# Editing a minibinder against a MucR family regulator

One glutamate stands out on a helix of our target, a MucR family transcriptional regulator from Thermodesulfobacteriota. It sits beside a hydrophobic stretch and pairs with two arginines of the starting design, a 68-residue, three-helix minibinder.

Target sequence: MSKKLVEMAVEIVQNMVMNEPMTADDVQKSLKMIFQTLLELKQAEESGVAEELVKEVVLPEGLSSPMDSIQDDYVICLECGAKFKQLTANHLRTQHNMTPSEYRHKWGFSPKQTLSARSLSEIRKEQAKKRGIPENLRKAIEARRKRTQS

Starting binder: SEREEARAIAAFRLNMLLYMIRLYRTRSPAARRRIRRLMRRLMRRYAREYGHNPRFREIRRQVEEMLA

This is the structural model for those sequences.
């Protein structure tokens, strides 16, 4: 049997109060807004436009796009909102039962997208620049170029 | 279009609900300030395009009352 909208609204409020009690007034205001939202979602499902509506949902922590989760000082896990210098495979596996590849795919990241704070990525990039191209690699490039001369 | 506008306003209400749920579950003052700031930014963005719409104004009023 399908769950009634009132039951869904009560479950949402129960989840909201797990960490801190709400006043009776806050509960009433929350239930009203939740019920109105669920009613609109049900109407969108019945009209066949629910997928379009869901695509306009902003991400956890109020982000406008998945790329906004990658910030200067941290990266935000889109599954739970936790902040990291680097979003690790361990976190994703233990808390969300997924791999970094699955995470990238789910949220529309490129397969090669770095899941770390931009400051950390920039530090690693600067360290790579300071090391430069290894002399062996530079010599190999030059040797290859000379071999193409006839 | 009226259909596109109705969808945008429904999405606005859904987004405000999701922000509110996060706000009530968040203990960190910094994260709470970020959430409130982002809600106000989204309200301003939608107001530019839909500020004339009575449904949008009602939703915004409800949200502002809950944030007060």
């Amino acid at each position: 049997m399908s769950k009634k909208l009132v039951e869904m609204a009560v479950e949402i409020v129960q989840n909201m109060v797990m960490n801190e009690p709400m006043t009776a007034d806050d509960v009433q205001k929350s239930l009203k807004m939740i019920f109105q939202t669920l009613l609109e979602l049900k109407q969108a499902e019945e009209s066949g436009v629910a997928e379009e509506l869901v695509k306009e949902v902003v991400l956890p922590e109020g982000l406008s796009s998945p790329m906004d989760s990658i910030q200067d000082d941290y990266v935000i896990c889109l599954e739970c909102g936790a902040k990291f210098k680097q979003l690790t495979a361990n976190h994703l596996r233990t808390q969300h039962n997924m791999t970094p590849s699955e995470y990238r795919h789910k949220w529309g990241f490129s397969p090669k997208q770095t899941l770390s704070a931009r400051s950390l990525s920039e530090i690693r990039k600067e360290q790579a620049k300071k090391r430069g191209i290894p002399e062996n690699l530079r010599k190999a490039i030059e040797a290859r170029r000379k071999r193409t001369q006839s | 279009s009226e259909r596109e506008e109705a969808r945008a306003i429904a999405a606005f209400r859904l987004n405000m609900l999701l922000y509110m749920i996060r706000l009530y579950r968040t203990r960190s003052p910094a994260a709470r300030r970020r959430i409130r700031r982002l809600m106000r930014r989204l309200m301003r963005r939608y107001a530019r395009e839909y500020g004339h719409n009575p449904r949008f104004r009602e939703i915004r009023r409800q949200v502002e009352e809950m944030l007060a």

Every structure and binding outcome here comes from computer prediction, not experiment. Each mutant is built from, and compared with, the best design so far, called the reference. Edited residues always belong to the binder.

## Leu14 to Val, Ile21 to Lys, Glu65 to Met

Problem: What follows from two edits in helix 1 and one in helix 3?

Solution: The mutant is predicted to diminish binding, and its placement is uncertain. In the reference, Leu14 rests on target Thr37, Leu41 and Val57, Ile21 on target Ile12 and Met16, and Glu65 pairs with target Lys29. Shortened reach, charge in a greasy patch or the lost salt bridge could each be responsible.

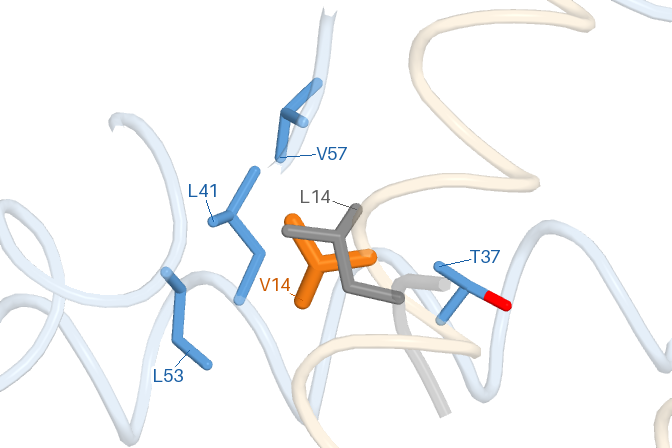
Leu14 to Val near target Thr37, Leu41, Leu53 and Val57, with the old side chain gray, the new one orange and target residues blue. In every panel, a dashed line is a polar contact in that particular model; the text goes by what most predictions agree on, which may be fewer bonds.

## Tyr19 to Leu, Tyr24 to Lys, Met66 to Leu

Problem: How does the binder fare without two tyrosines and a methionine?

Solution: These edits are predicted to boost binding and become the reference. Tyr24 lay against target Met16 and Met22. Lys24 keeps Met16, adds a backbone hydrogen bond to target Asn19 and forms a salt bridge with target Glu20, plausibly suiting this mix of grease and charge. Leu19 gives up a marginal touch on target Val58, and Leu66 keeps target Lys29 but loses Ser30. No edit can be credited alone.

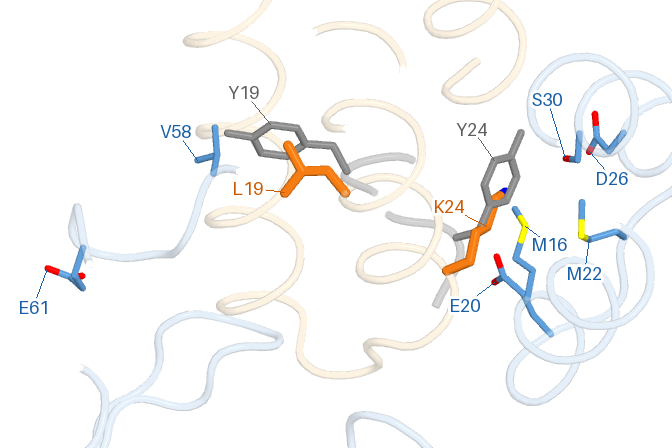
Tyr24 to Lys and Tyr19 to Leu, with target Met16, Glu20, Met22 and Val58.

## Leu17 to Ile, Arg25 to Lys, Arg55 to Trp

Problem: What do two conservative swaps and a tryptophan do?

Solution: They are predicted to diminish binding sharply, leaving no reliable pose. Leu17 sits on target Ile34 and Thr37, Arg25 hydrogen-bonds to target Asn15, Asn19 and Asn97, and Arg55 pairs with target Glu40. Tryptophan cannot make that salt bridge, and isoleucine's branching may fit differently.

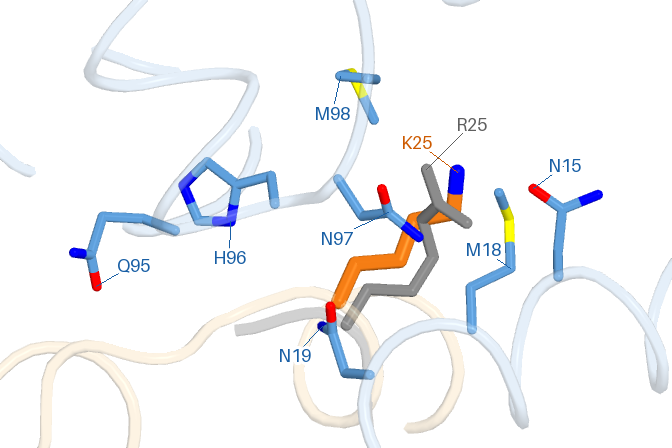
Arg25 to Lys, laid onto the reference pose near target Asn15, Asn19 and Asn97.

## Arg13 to Lys, Arg25 to Phe

Problem: Can lysine and phenylalanine replace two helix 1 arginines?

Solution: The pair is predicted to diminish binding greatly, with no dependable placement. Arg13 lies across target Gln36, Thr37 and Glu40, hydrogen-bonding to the first and pairing with the last. Lysine keeps the charge but may not span them as well, while Phe25 lacks arginine's side-chain hydrogen bond donors.

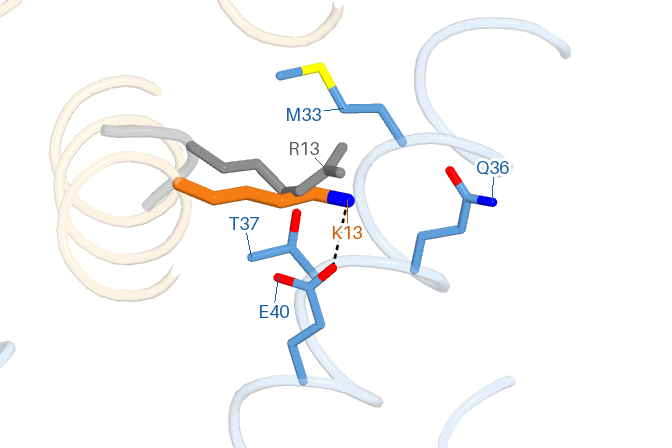
Arg13 to Lys beside target Met33, Gln36, Thr37 and Glu40.

## Leu14 to Met, Arg45 to Pro, Leu66 to Val

Problem: What happens with one edit in each helix?

Solution: Predicted binding is much diminished, and the complex is unresolved. Leu14 nestles against target Thr37, Leu41 and Leu53, and Leu66 against target Lys29. Arg45 only grazes target Val58, but proline could disrupt helix 2, so the loss need not come from a contact.

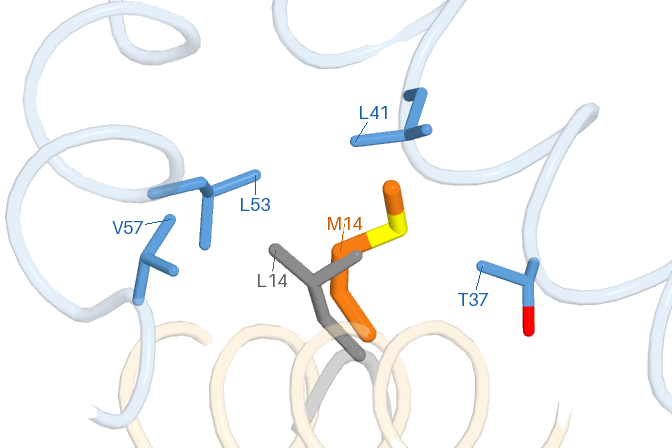
Leu14 to Met among target Thr37, Leu41, Leu53 and Val57.

## Arg13 to Asn, Arg27 to Tyr, Ser28 to Asn

Problem: What comes of editing helix 1 and the following loop?

Solution: The mutant is predicted to diminish binding steeply and has no trustworthy pose. Short, neutral Asn13 cannot form a salt bridge with target Glu40. Arg27 and Ser28 reach target Gln95 through backbone hydrogen bonds, which a changed loop shape might disturb.

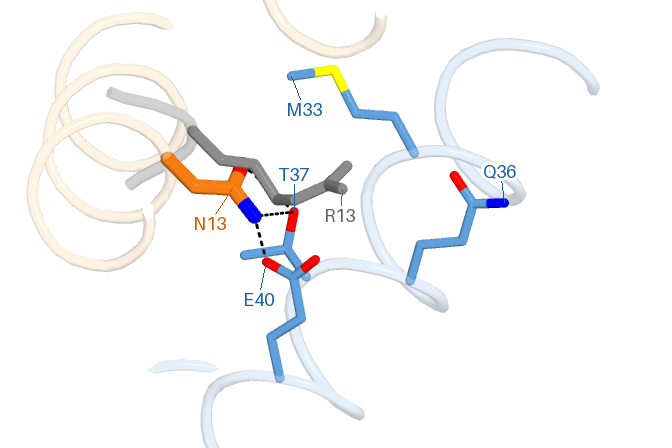
Arg13 to Asn facing target Gln36, Thr37 and Glu40.

## Arg25 to Tyr, Arg27 to His

Problem: How do rings fare around the end of helix 1?

Solution: They are predicted to diminish binding strongly, with no clear docking. Arg25's hydrogen bonds to the target's asparagines and Arg27's backbone link to target Gln95 are both at stake. Rigid rings may fit this polar corner poorly.

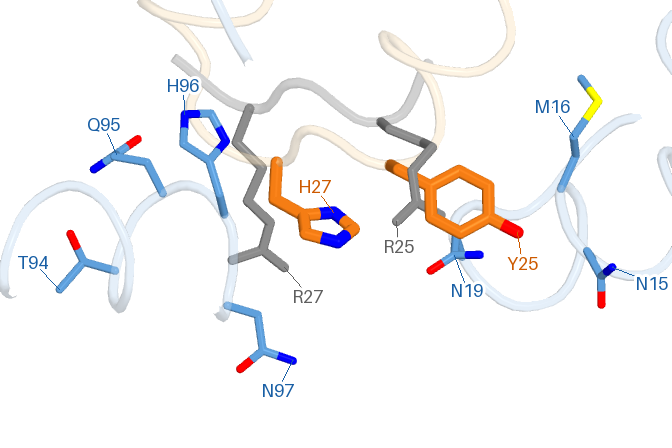
Arg25 to Tyr and Arg27 to His, near target Asn15, Asn19, Gln95 and Asn97.

## Asn15 to Asp

Problem: What if this helix 1 amide becomes an acid?

Solution: This single edit is predicted to diminish binding drastically, and no convincing pose remains. Asn15 hydrogen-bonds to the backbone of target Glu56 and Val58. Aspartate is similar in size, but probably suffers from lacking a side-chain donor and bringing negative charge near Glu56.

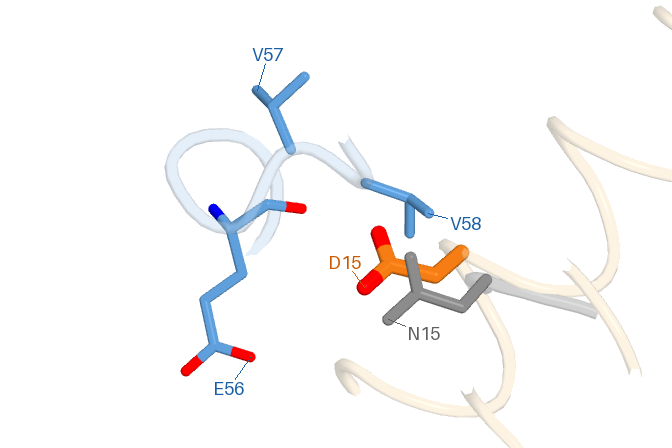
Asn15 to Asp beside target Glu56, Val57 and Val58.

## Gln62 to Thr, Glu64 to Leu

Problem: How does helix 3 respond to two less polar residues?

Solution: The edits are predicted to boost binding and are carried forward. Gln62's hydrogen bond to target Gln36 disappears, Thr62 only brushes target Lys29 and Met33, and position 64 has no steady contact either way. Binder Ala10, Arg13 and Leu14 gain packing on target Glu40, Met33 and Val54 respectively, while Arg13 loses its hydrogen bond to target Gln36 and Asn15 its bond to target Glu56. A small resettling of helix 1 may explain the gain.

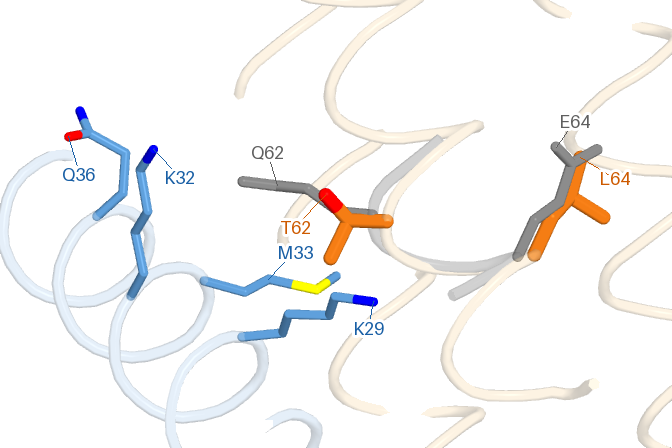
Gln62 to Thr and Glu64 to Leu, with target Lys29, Lys32, Met33 and Gln36.

## Leu38 to Met

Problem: What does a longer, unbranched side chain do in helix 2?

Solution: Met38 is predicted to boost binding and joins the reference. Leu38 touched target Val58 and Pro60, and methionine adds Leu59, probably because its flexible chain follows this hydrophobic loop. Binder Arg34 and Ile35 also gain packing on target Cys80.

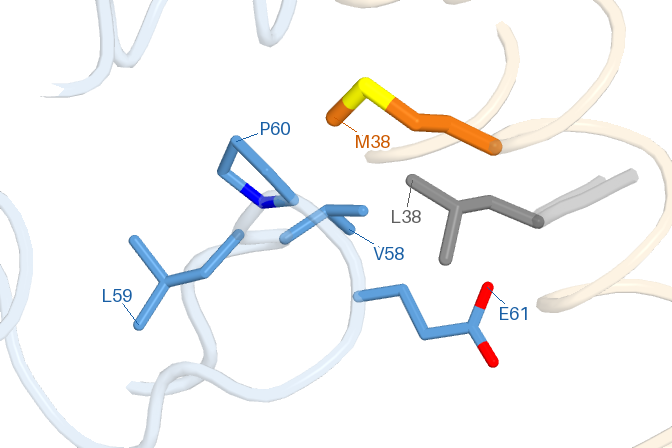
Leu38 to Met along target Val58, Leu59, Pro60 and Glu61.

## Ile21 to Leu, Arg32 to Lys, Glu65 to Asp

Problem: What do three like-for-like swaps achieve?

Solution: Together they are predicted to boost binding, giving a new reference. Leu21 still meets target Ile12 and Met16, Lys32 still pairs with target Glu20, and Asp65 with target Lys29. The unchanged partners do not explain the gain.

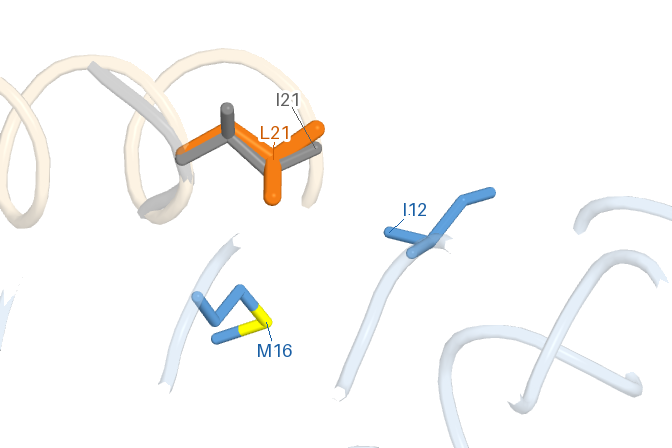
Ile21 to Leu against target Ile12 and Met16.

## Ala30 to Glu

Problem: Does an acid early in helix 2 matter?

Solution: Predicted binding is about the same, so the reference stays. Neither side chain has a lasting target contact.

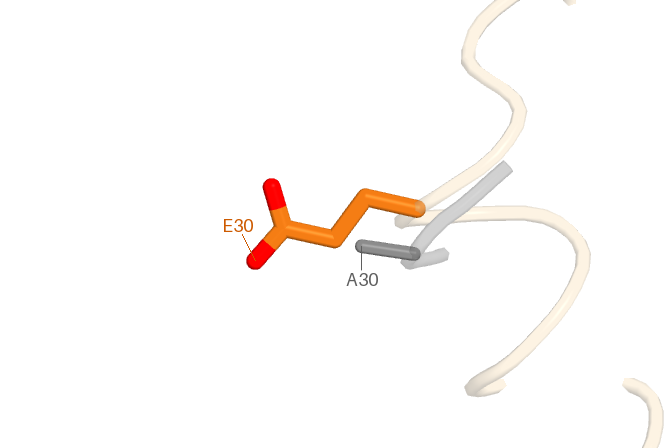
Ala30 to Glu, with no target residue close enough to draw.

## Arg25 to Gly, Asn53 to Asp, Glu58 to Asp

Problem: What follows from removing a side chain and introducing two aspartates?

Solution: Binding is predicted to hold level, and the edits are dropped. Arg25 by now only skims target Asn19 and Gln95, much as glycine does, so its side chain looks dispensable here. Position 53 stays out of contact, and Asp58 loses Glu58's salt bridge to target Lys32 without evident net cost.

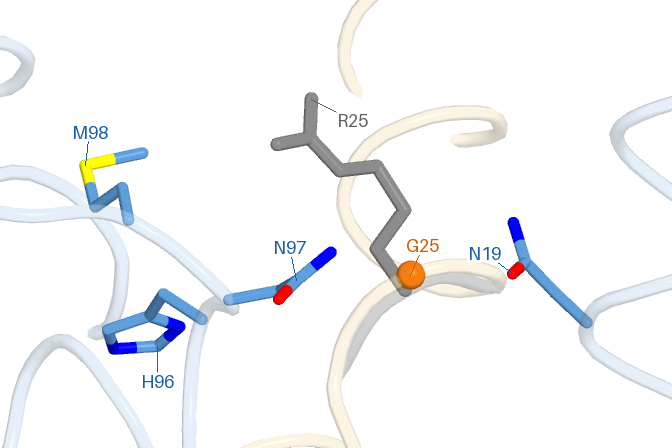
Arg25 to Gly near target Asn19, His96 and Asn97.

## Ala68 to Gln

Problem: Does the binder's C-terminal residue make a difference?

Solution: The edit is predicted to leave binding essentially unchanged and is not kept. Neither residue engages the target, although binder Arg25 gains a salt bridge to target Glu79.

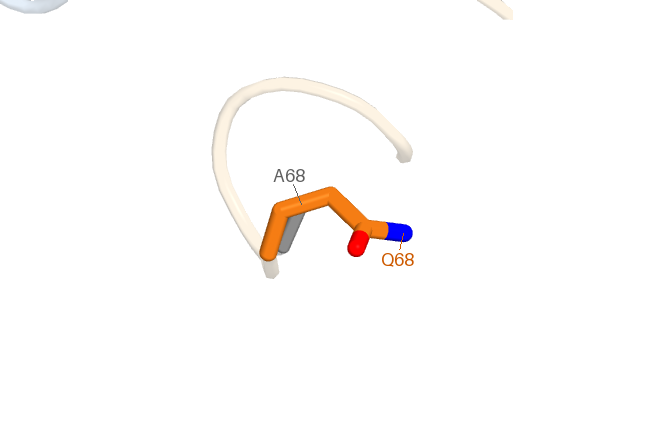
Ala68 to Gln, with no target residue near enough to show.

## Met16 to Trp, Arg22 to Met, Leu42 to Ile

Problem: How do three hydrophobic replacements fare?

Solution: They are predicted to diminish binding severely, leaving the pose in doubt. Arg22 pairs with target Glu79 and hydrogen-bonds to the backbone of target Leu78 and Glu79, which methionine cannot replicate. Met16 and Leu42 make only glancing contacts, though tryptophan's bulk might also interfere.

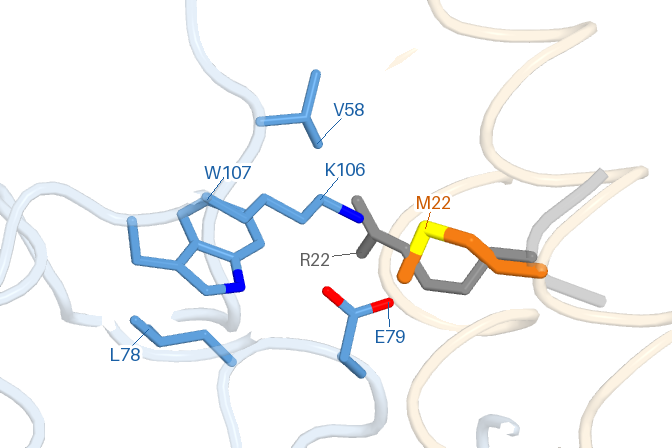
Arg22 to Met, laid onto the reference pose near target Leu78, Glu79 and Lys106.

## Arg13 to His, Leu19 to Tyr, Ile35 to Val

Problem: What do two rings and a smaller branched residue do?

Solution: The prediction is greatly diminished binding, without a settled pose. Histidine is shorter than Arg13 and mostly neutral, so probably a poor partner for target Glu40. Leu19 now rests on target Val58 and Ile35 on target Cys80, and both fits could also suffer.

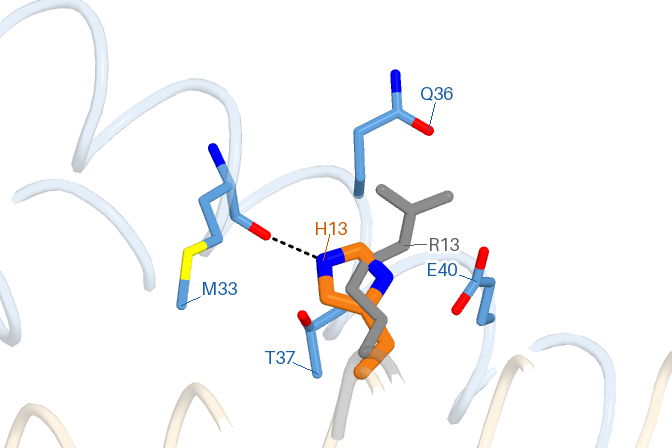
Arg13 to His beside target Met33, Gln36, Thr37 and Glu40.

## Arg7 to Trp, Arg22 to Ile, Arg25 to His

Problem: What happens when helix 1 trades three arginines?

Solution: The trade is predicted to diminish binding heavily, and placement is unreliable. Arg7 lies along target Val49 and Leu53 and pairs with target Glu52, while Arg22 pairs with target Glu79. Losing those salt bridges seems a likelier cause than replacing the lightly engaged Arg25.

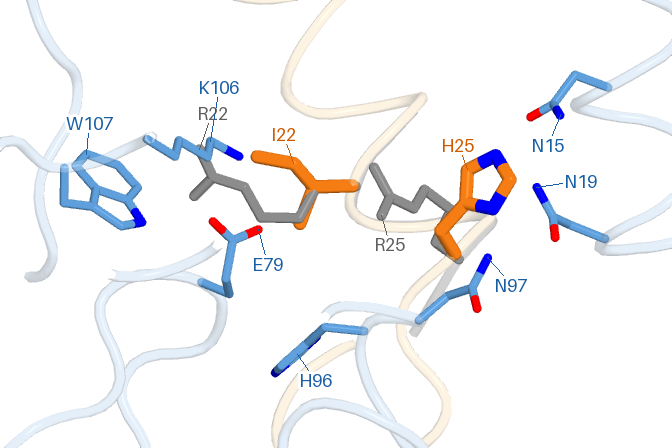
Arg22 to Ile and Arg25 to His, laid onto the reference pose near target Asn19, Glu79 and Lys106.

## Asn15 to Gln, Leu42 to Val

Problem: What about a longer amide and a shorter hydrophobic residue?

Solution: Predicted binding barely moves, and the reference stands. Gln15 keeps Asn15's packing on target Val58 and adds a hydrogen bond to target Glu56, while Val42 settles onto Val58. Losses elsewhere, including binder Arg45's salt bridge to Glu56, may offset this. Unlike aspartate, glutamine remains a neutral donor.

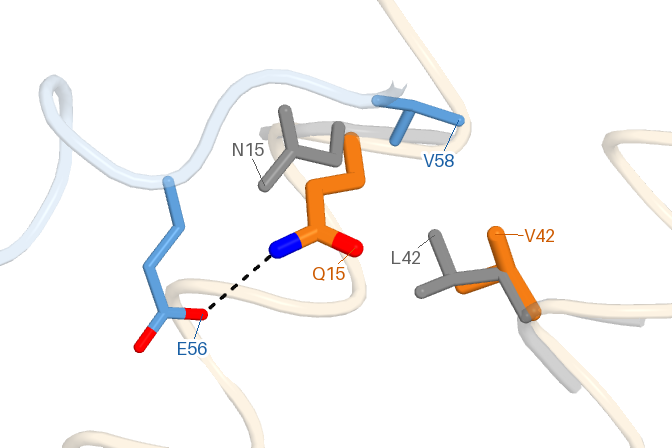
Asn15 to Gln and Leu42 to Val, beside target Glu56 and Val58.

## Leu17 to Asp, Leu21 to Met, Tyr46 to Arg

Problem: How do two new charges and a methionine fare?

Solution: They are predicted to diminish binding markedly, with no credible pose. Asp17 would put charge where leucine covers target Ile34 and Thr37, a likely penalty. Leu21's fit on target Ile12 and Met16 and Tyr46's hydrogen bond to target Glu56 are also at risk.

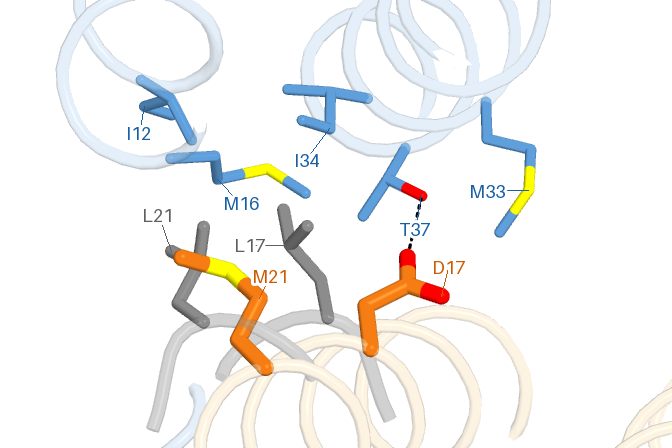
Leu17 to Asp and Leu21 to Met, with target Ile12, Met16, Ile34 and Thr37.

## What this target wants

The best design is the reference that gained Leu21, Lys32 and Asp65. It also carries Leu19, Lys24, Met38, Thr62, Leu64 and Leu66, and is predicted to bind far better than the start, with a confidently modelled interface.

Final binder: SEREEARAIAAFRLNMLLLMLRLKRTRSPAAKRRIRRMMRRLMRRYAREYGHNPRFREIRRTVLDLLA

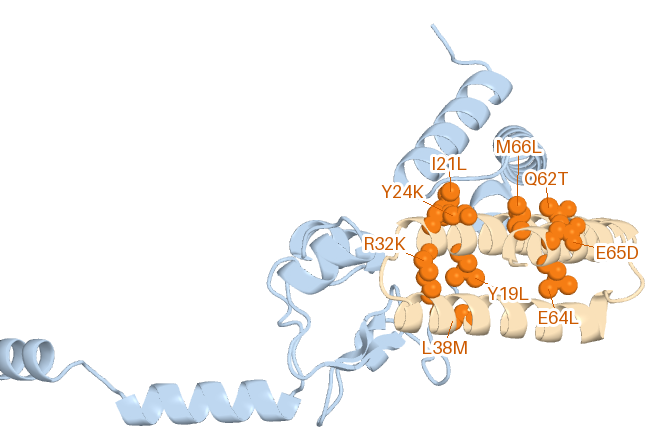
The final complex, with the target pale blue, the binder pale orange and side chains that differ from the start as orange spheres.

The predictions favor a hydrophobic stripe on binder helix 1: Leu14 on target Thr37, Leu41 and Val54, Leu17 on target Ile34 and Thr37, and Leu21 on target Ile12 and Met16. On helix 2, they favor flexible Met38 along the target's loop from Val58 to Pro60.

Around this core, they favor complementary charges. Binder Arg7, Arg13 and Arg22 meet target Glu52, Glu40 and Glu79, binder Lys24 and Lys32 meet target Glu20, and binder Asp65 meets target Lys29. Binder position 15 suits a neutral amide, while positions 30 and 68 appear tolerant.

The clearest thing to avoid is an acid at binder position 15. The predictions also disfavor mutants that put charge in the hydrophobic stripe, replace Arg13 or Arg22, or insert proline into helix 2, although those edits always came with others and their individual costs remain inferences.